The binder covered a mixed surface on a bacterial nucleotidyltransferase domain-containing protein. Helices of the target presented phenylalanines and other nonpolar side chains, while the neighbouring strands and loops carried several acidic groups. The binder, a 77-residue miniprotein, lay against this surface mainly through its first helix. All structures here were modelled, and every effect on binding is a prediction drawn from them, not a measurement.

Target sequence: MTMSMSMAVATDIEDKVRRFLRLASGKIRIVQAYLFGSSAKGTRHEWSDIDIAIVSPDFSGDPFEDSKLFFPFILQVDRAIEVHPFRPEAFTEANPFVKEILASGVPVEVVSLE

Starting binder sequence: LSPKEVFSLLPLNVLKLRAKKVAYVAKDEGAKEDAKAEARKTFAYIREKVKKSDLSDEAKKALNNAVDASEKEIDGI

Folding the sequences together gives this model.
Amino acid sequence: MTMSMSMAVATDIEDKVRRFLRLASGKIRIVQAYLFGSSAKGTRHEWSDIDIAIVSPDFSGDPFEDSKLFFPFILQVDRAIEVHPFRPEAFTEANPFVKEILASGVPVEVVSLE
Amino acid sequence: LSPKEVFSLLPLNVLKLRAKKVAYVAKDEGAKEDAKAEARKTFAYIREKVKKSDLSDEAKKALNNAVDASEKEIDGI
């Protein structure tokens, strides 16, 4: 599956993000995904996280339960991946965190599984 | 890693998510305070789960130290 990324995103980061999203989409319906933080801006250091916001109606809103859905895939691909889960109704500009993600993040196309 | 080892790492991941959110919204004082409050609820939850767990004393100490470190981190933001 081909996924679109900004020119500022390093190729290895793009590959890791695509691998992770492909695996995770087998377990949860991913409506939207955004790469944000230093990886989205090309200012990444070797200690930097790969921050991915994921929007899914399958998330409960409990960070521990939601993390169980994708954490094995993080370990499988790269431990630097940090998934920030959002229910669809929470992913709006009224949420200051989402506003920051939308301001500087890079949208990532994902495969929906039904 | 075994499933038990994966499960013991989840609290560390959630701590990172909370600290990242505080930093990201820090320029908005209201949002920063709300994110800190959310993080402190998470700290209390993890401490309680660690206390009730059957993890080794060494593992419990490591997780409580991680919570303490995260608390100091957000207090400095």
């Amino acid at each position: 599956m081909t996924m679109s990324m900004s020119m500022a995103v390093a190729t290895d980061i793009e590959d890791k993000v695509r691998r992770f999203l492909r695996l995770a989409s087998g377990k949860i319906r991913i409506v939207q995904a955004y790469l944000f933080g230093s990886s989205a801006k090309g200012t990444r250091h070797e200690w930097s996280d790969i921050d991915i916001a994921i929007v899914s109606p399958d998330f409960s809103g409990d960070p521990f339960e939601d993390s169980k859905l994708f954490f094995p895939f993080i370990l499988q691909v790269d431990r630097a991946i940090e998934v920030h889960p959002f229910r669809p109704e929470a992913f709006t500009e009224a949420n200051p965190f989402v506003k920051e993600i939308l301001a500087s993040g890079v949208p990532v196309e994902v495969v929906s599984l039904e | 890693l075994s499933p038990k080892e994966v499960f013991s790492l989840l609290p560390l991941n959630v701590l990172k998510l909370r600290a990242k959110k505080v930093a990201y919204v820090a320029k908005d004082e209201g949002a920063k305070e709300d994110a800190k409050a959310e993080a402190r609820k998470t700290f209390a939850y993890i401490r309680e789960k660690v206390k009730k767990s059957d993890l080794s004393d060494e593992a419990k100490k490591a997780l409580n130290n991680a919570v303490d470190a995260s608390e100091k981190e957000i207090d400095g933001i």

Each trial made a substitution in the binder and was compared with the reference, the best design up to that point.

## Trial 1: N13→Y

N13→Y, in the binder's first helix, was predicted to tighten binding. The asparagine had touched only target F71. The tyrosine kept that contact, reached target S67, F70, I74 and E82, and formed a hydrogen bond with the backbone of target V83. Tyrosine probably suited this site because its ring could lie against nonpolar helix residues while its hydroxyl met a polar group on the adjacent strand. This design became the reference.

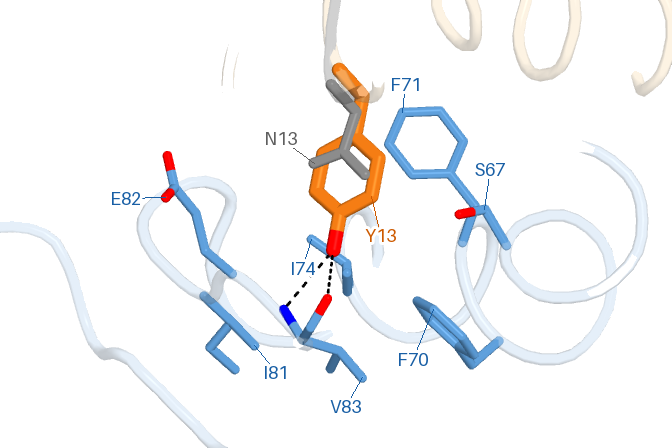
N13→Y, with the old side chain in gray, the new one in orange, and target residues including F70, F71, I74 and V83 in blue. Dashes in these pictures mark polar contacts in a single prediction; the text goes by what most predictions agree on, which may be fewer bonds.

## Trial 2: V6→E

V6→E left predicted affinity essentially unchanged. The valine, early in the first helix, had rested on target F71, P72 and L75. Glutamate gave up those contacts for a salt bridge with target K68, while binder L1 and E5 picked up contacts with the vacated patch. These exchanges may have cancelled out. The reference kept V6.

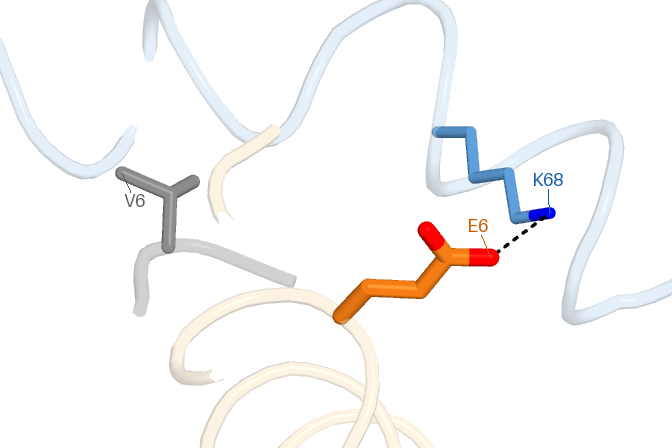
V6→E beside target K68, with the old binder superimposed on the new pose.

## Trial 3: Y24→R

With Y24→R, the design was inferior by the score. Near the far end of the first helix, the tyrosine had lain against target F36 and F97 and hydrogen-bonded to target D51. Arginine retained both aromatic neighbours and formed a salt bridge with D51, while binder V14 lost contact with target P63. The new pairing looked chemically reasonable, and the contacts offered no clear reason for the result. The substitution was not kept.

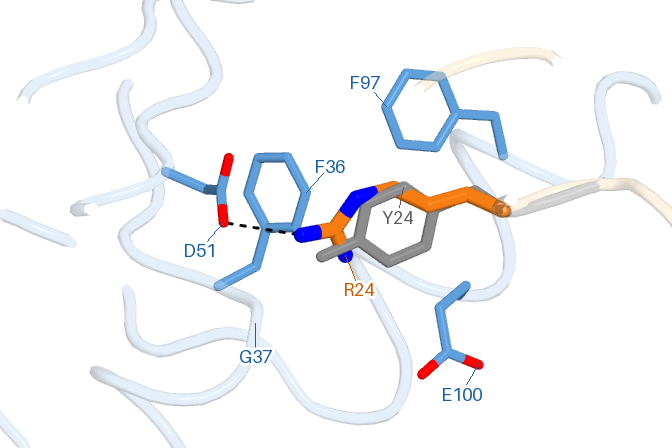
Y24→R among target F36, D51, F97 and E100.

## Trial 4: V25→I

V25→I brought a large predicted loss. The valine had touched target F97, and the longer isoleucine reached target P96 as well. Elsewhere, binder Y24 lost its hydrogen bond to target D51, and binder T42 left target F64. The extra carbon may have nudged the helix out of its seating, at a cost that outweighed the added contact. Valine stayed.

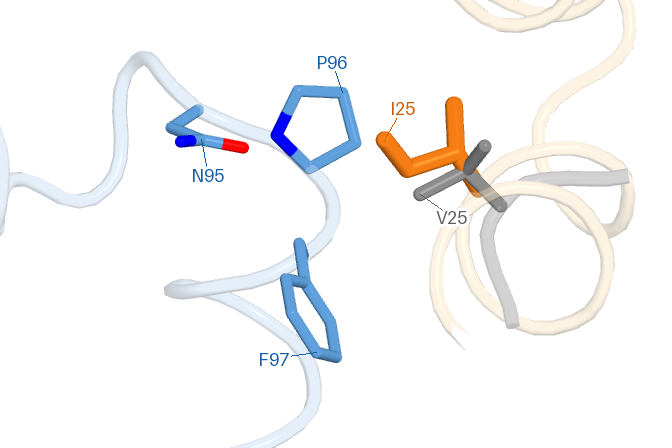
V25→I next to target N95, P96 and F97.

## Trial 5: P11→V

P11→V was expected to enhance affinity. The proline, within the first helix, had only grazed target F64, whereas valine packed against its ring. The binder's second helix also engaged further: T42 met target P63, and Y45 touched target D62 and hydrogen-bonded to target E65. A few contacts lapsed, including the hydrogen bond from binder Y24 to target D51.

Proline lacks the backbone NH that normally hydrogen-bonds along a helix, so the benefit may have come from a more regular helix as well as better cover for F64. The new reference carried both Y13 and V11.

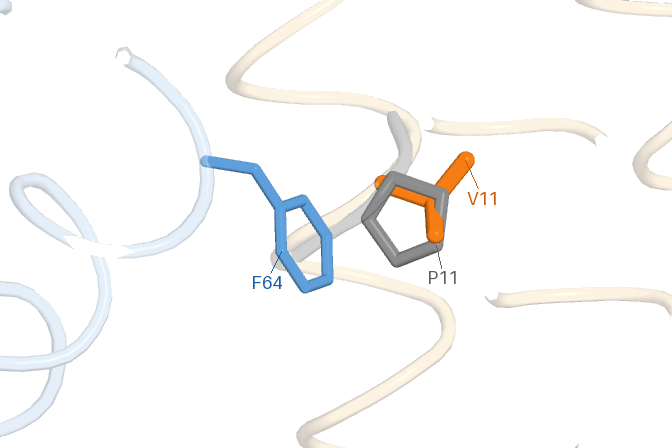
P11→V beside target F64.

## Trial 6: L17→Y

The L17→Y variant was predicted to bind more weakly. From the middle of the first helix, leucine had contacted V83 and H84 on a target strand. Tyrosine kept H84 and reached target P63 and P85, but lost V83. Binder A31 and Y45 also lost contacts with target P96 and D62, respectively. A rigid ring perhaps fitted against the strand less well than the smaller leucine, which was retained.

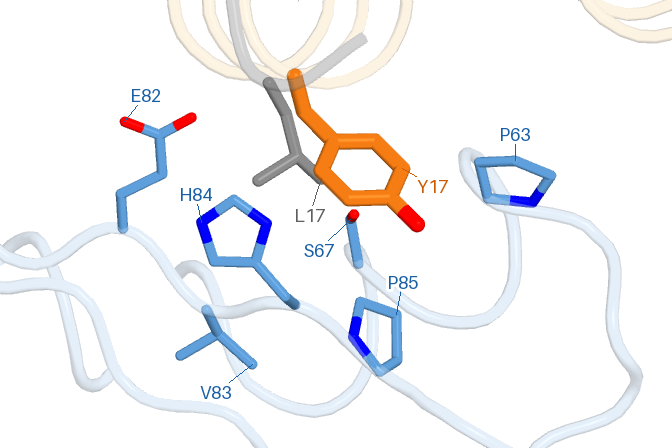
L17→Y near target P63, V83, H84 and P85.

## Trial 7: L17→F

L17→F was expected to reduce affinity sharply. Phenylalanine touched target H84 and P85 and, like tyrosine, gave up leucine's contact with target V83. Because this ring had no hydroxyl, the difficulty at position 17 seemed to be size or shape more than polarity. The contacts did not explain why it fared worse than tyrosine, and the reference was unchanged.

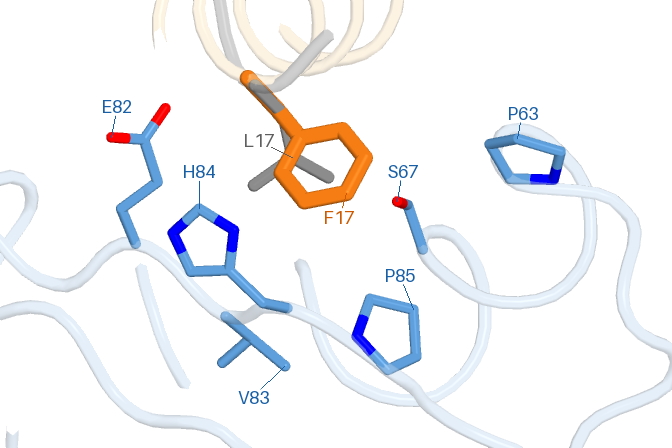
L17→F near target V83, H84 and P85.

## Trial 8: V11→W

V11→W made the design far inferior by the score. Tryptophan contacted target F64, as valine had, but the residues around it rearranged. Binder L10 lost F64, binder T42 shifted from target P63 to F64, and binder Y45 lost target D62. The bulky indole probably crowded a place where both binder helices converged on one target ring. V11 was kept.

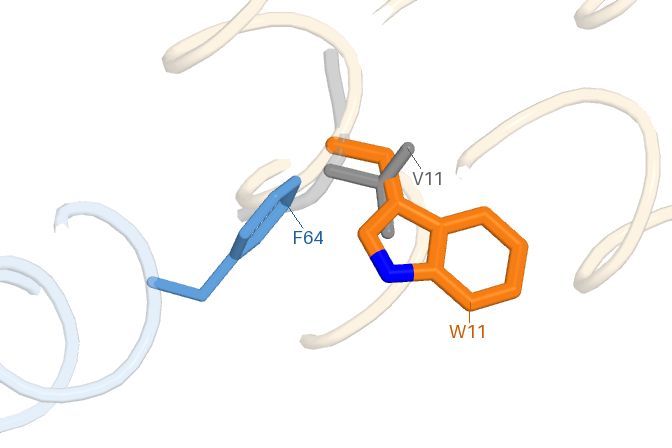
V11→W against target F64.

## Trial 9: Y13→H

A predicted loss followed Y13→H. Histidine still touched target F71 and E82, but it lacked tyrosine's contacts with target S67, F70 and I74 and the hydrogen bond to the V83 backbone. Like the original asparagine, it was apparently too short and polar to fill the space between the target's helix and strand. Tyrosine remained in the reference.

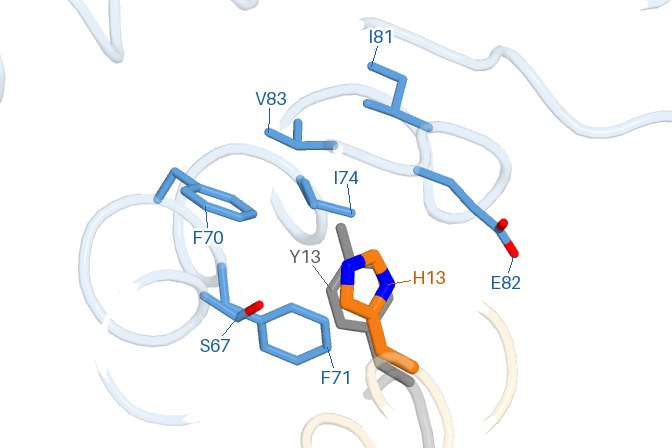
Y13→H among target F70, F71, I74, E82 and V83.

## Trial 10: K16→E

K16→E was about neutral by the score. The lysine, in the first helix, had formed salt bridges with target D49 and E82. Glutamate removed both and placed a negative charge near the same two carboxylates, and binder K27 lost its salt bridge with target E100. The contacts would have suggested a penalty. Possibly these ion pairs were exposed enough to water that they contributed little. The reference kept K16.

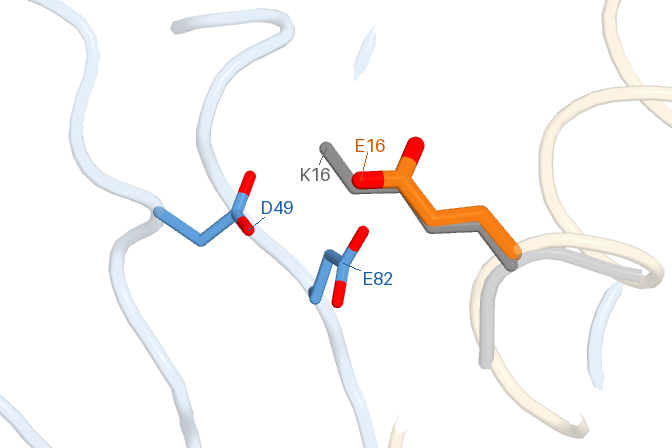
K16→E facing target D49 and E82.

## Trial 11: L9→I

After L9→I, the design was predicted to bind much more weakly. Both isomers touched target F71 from the first helix, but with isoleucine present, binder V6 lost F71, and binder R18 and T42 lost target P63. Isoleucine branches closer to the backbone than leucine and favors helices less, so it may have altered how the helix sat on the target. Leucine was retained.

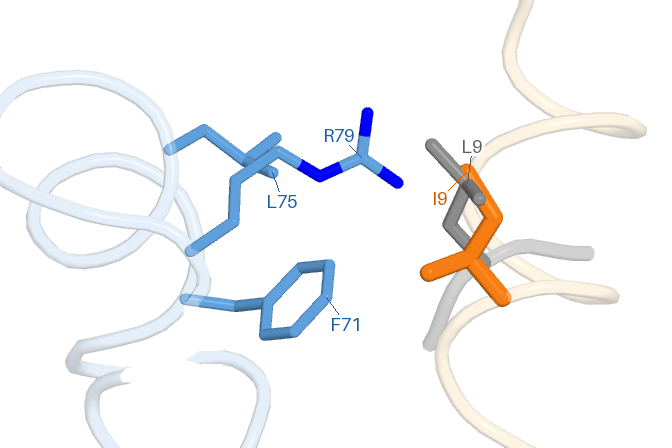
L9→I near target F71, L75 and R79.

## Trial 12: Y13→W

Y13→W produced a large predicted loss. Tryptophan touched the same target residues as tyrosine, namely S67, F70, F71, I74 and E82, but made no hydrogen bond to the V83 backbone. Binder Y45 also lost its hydrogen bond to target E65. Together with asparagine and histidine, this suggested that the site needed both a ring of suitable size and a well-placed polar tip. Y13 stayed.

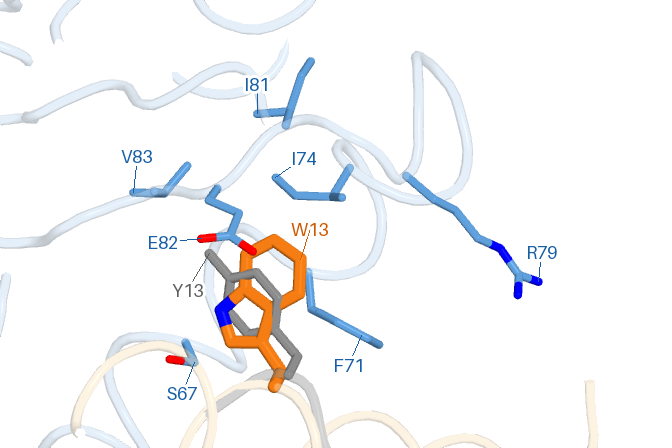
Y13→W among target S67, F71, I74, E82 and V83.

## Trial 13: V14→I

Predicted binding hardly changed with V14→I. The valine, in the first helix, had packed against target F64, and isoleucine added target P63. Meanwhile, binder R18 lost P63, binder L10 lost target K68, and binder Y13 lost target S67. There appeared to be room for another carbon, but its contact came at the expense of others. Valine remained in the reference.

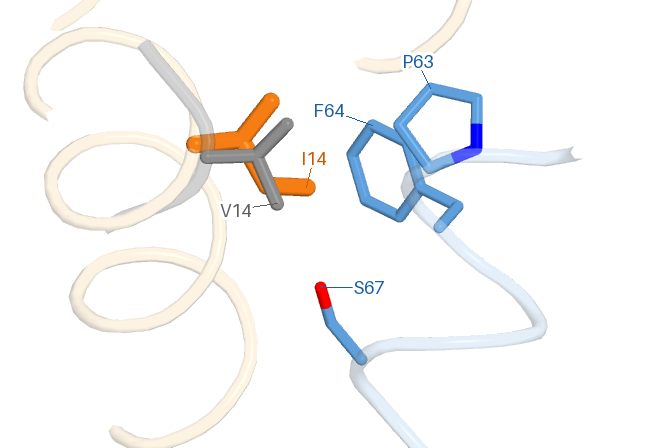
V14→I beside target P63, F64 and S67.

## Trial 14: L17→W

L17→W was expected to reduce affinity. Where leucine had touched target V83 and H84, tryptophan spread over target P63, E82, H84 and P85. It hydrogen-bonded to H84 and the V83 backbone, and its own backbone bonded to E82. However, binder K16 lost its hold on E82, and binder R18 left P63. Despite this richer network, it fell short of leucine as the other aromatics had, again suggesting a poor fit for large rings. L17 was kept.

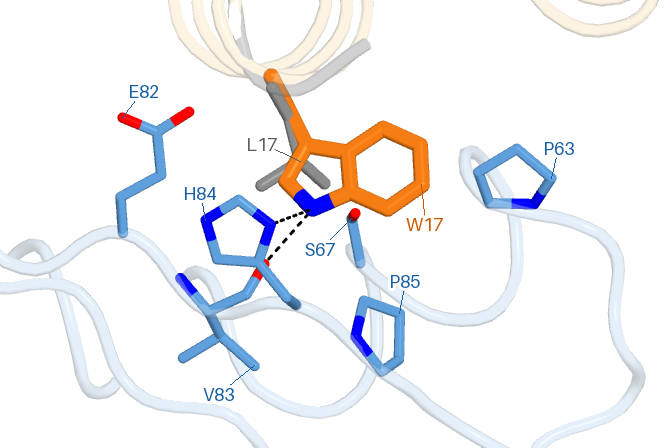
L17→W near target P63, E82, V83, H84 and P85.

## Trial 15: Y24→R

Y24→R, now made in the reference containing V11, was predicted to bind much more tightly. Here the tyrosine had touched target F36, F97 and E100 without bonding to target D51. Arginine kept only F97 of these and formed a salt bridge with D51. Binder K20 gave up its own bridge to D51, and binder V25 lost target P96 and F97.

The same substitution had been inferior in trial 3, and the two references differed only by P11→V. In trial 3, arginine displaced a tyrosine already bonded to D51, whereas here it gave position 24 a polar contact that it lacked. That may partly explain the reversal, though the contacts did not account for its size. This design became the reference.

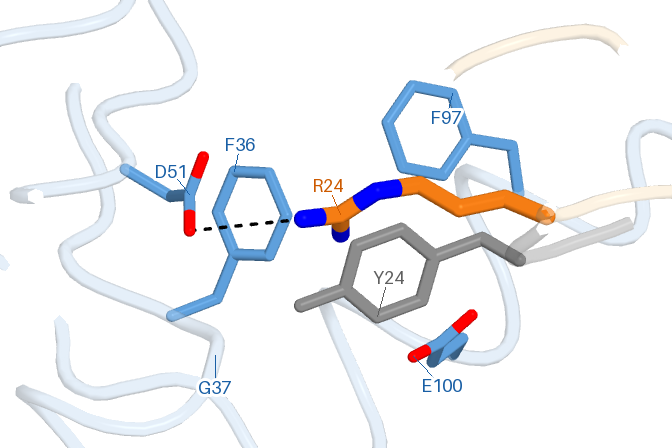
Y24→R among target F36, D51, F97 and E100.

## Trial 16: F7→Y

F7→Y was inferior by the score. Both rings packed against target F64 from the first helix, and binder L9 gained a contact with target L75. The added hydroxyl found no hydrogen-bond partner on the target and may have been costly to place beside a nonpolar patch, although the contacts showed no clear cause. Phenylalanine was retained.

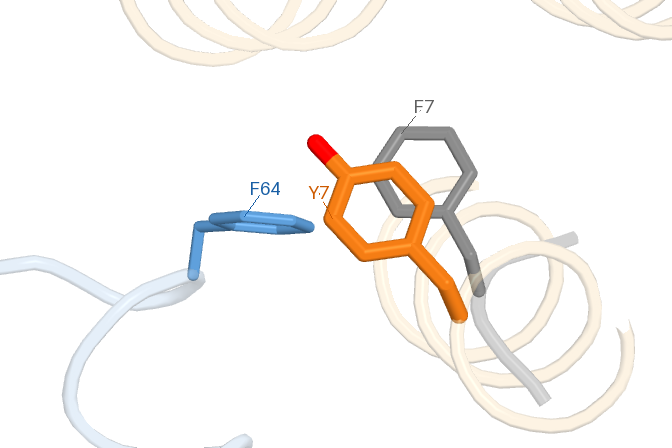
F7→Y beside target F64.

## What the predictions favored

The best design overall came from trial 15 and carried P11→V/N13→Y/Y24→R. It was far superior to the starting binder by the score, and its interface was modelled with confidence.

Final binder sequence: LSPKEVFSLLVLYVLKLRAKKVARVAKDEGAKEDAKAEARKTFAYIREKVKKSDLSDEAKKALNNAVDASEKEIDGI

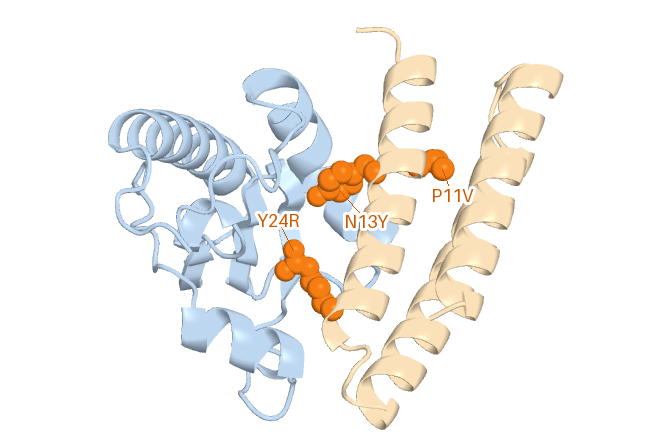
The final complex, with the target in pale blue, the binder in pale orange, and the side chains that differ from the start as orange spheres.

Two target phenylalanines anchored the modelled interface. Binder V6, L9, L10 and Y13 covered target F71, while binder F7, L10, V11 and V14 gathered around target F64, joined by Y45, I46 and K49 from the second helix. The predictions favored closely fitted nonpolar residues there, notably phenylalanine at 7, leucine at 9 and valine at 11. At 13 they favored tyrosine, which combined broad packing with a hydrogen bond to the target V83 backbone.

Along the acidic edge, binder K16 and K20 paired with target E82, and K20 also with target D49, although the charge at 16 mattered little by the score. Arginine at 24, bridging to target D51, was favored only with V11 in place.

The predictions argued against aromatic rings at binder position 17, proline or tryptophan at 11, histidine or tryptophan at 13, tyrosine at 7, and isoleucine at 9 or 25. On this surface, they favored a side chain that fitted among its neighbours over one that merely touched more of the target.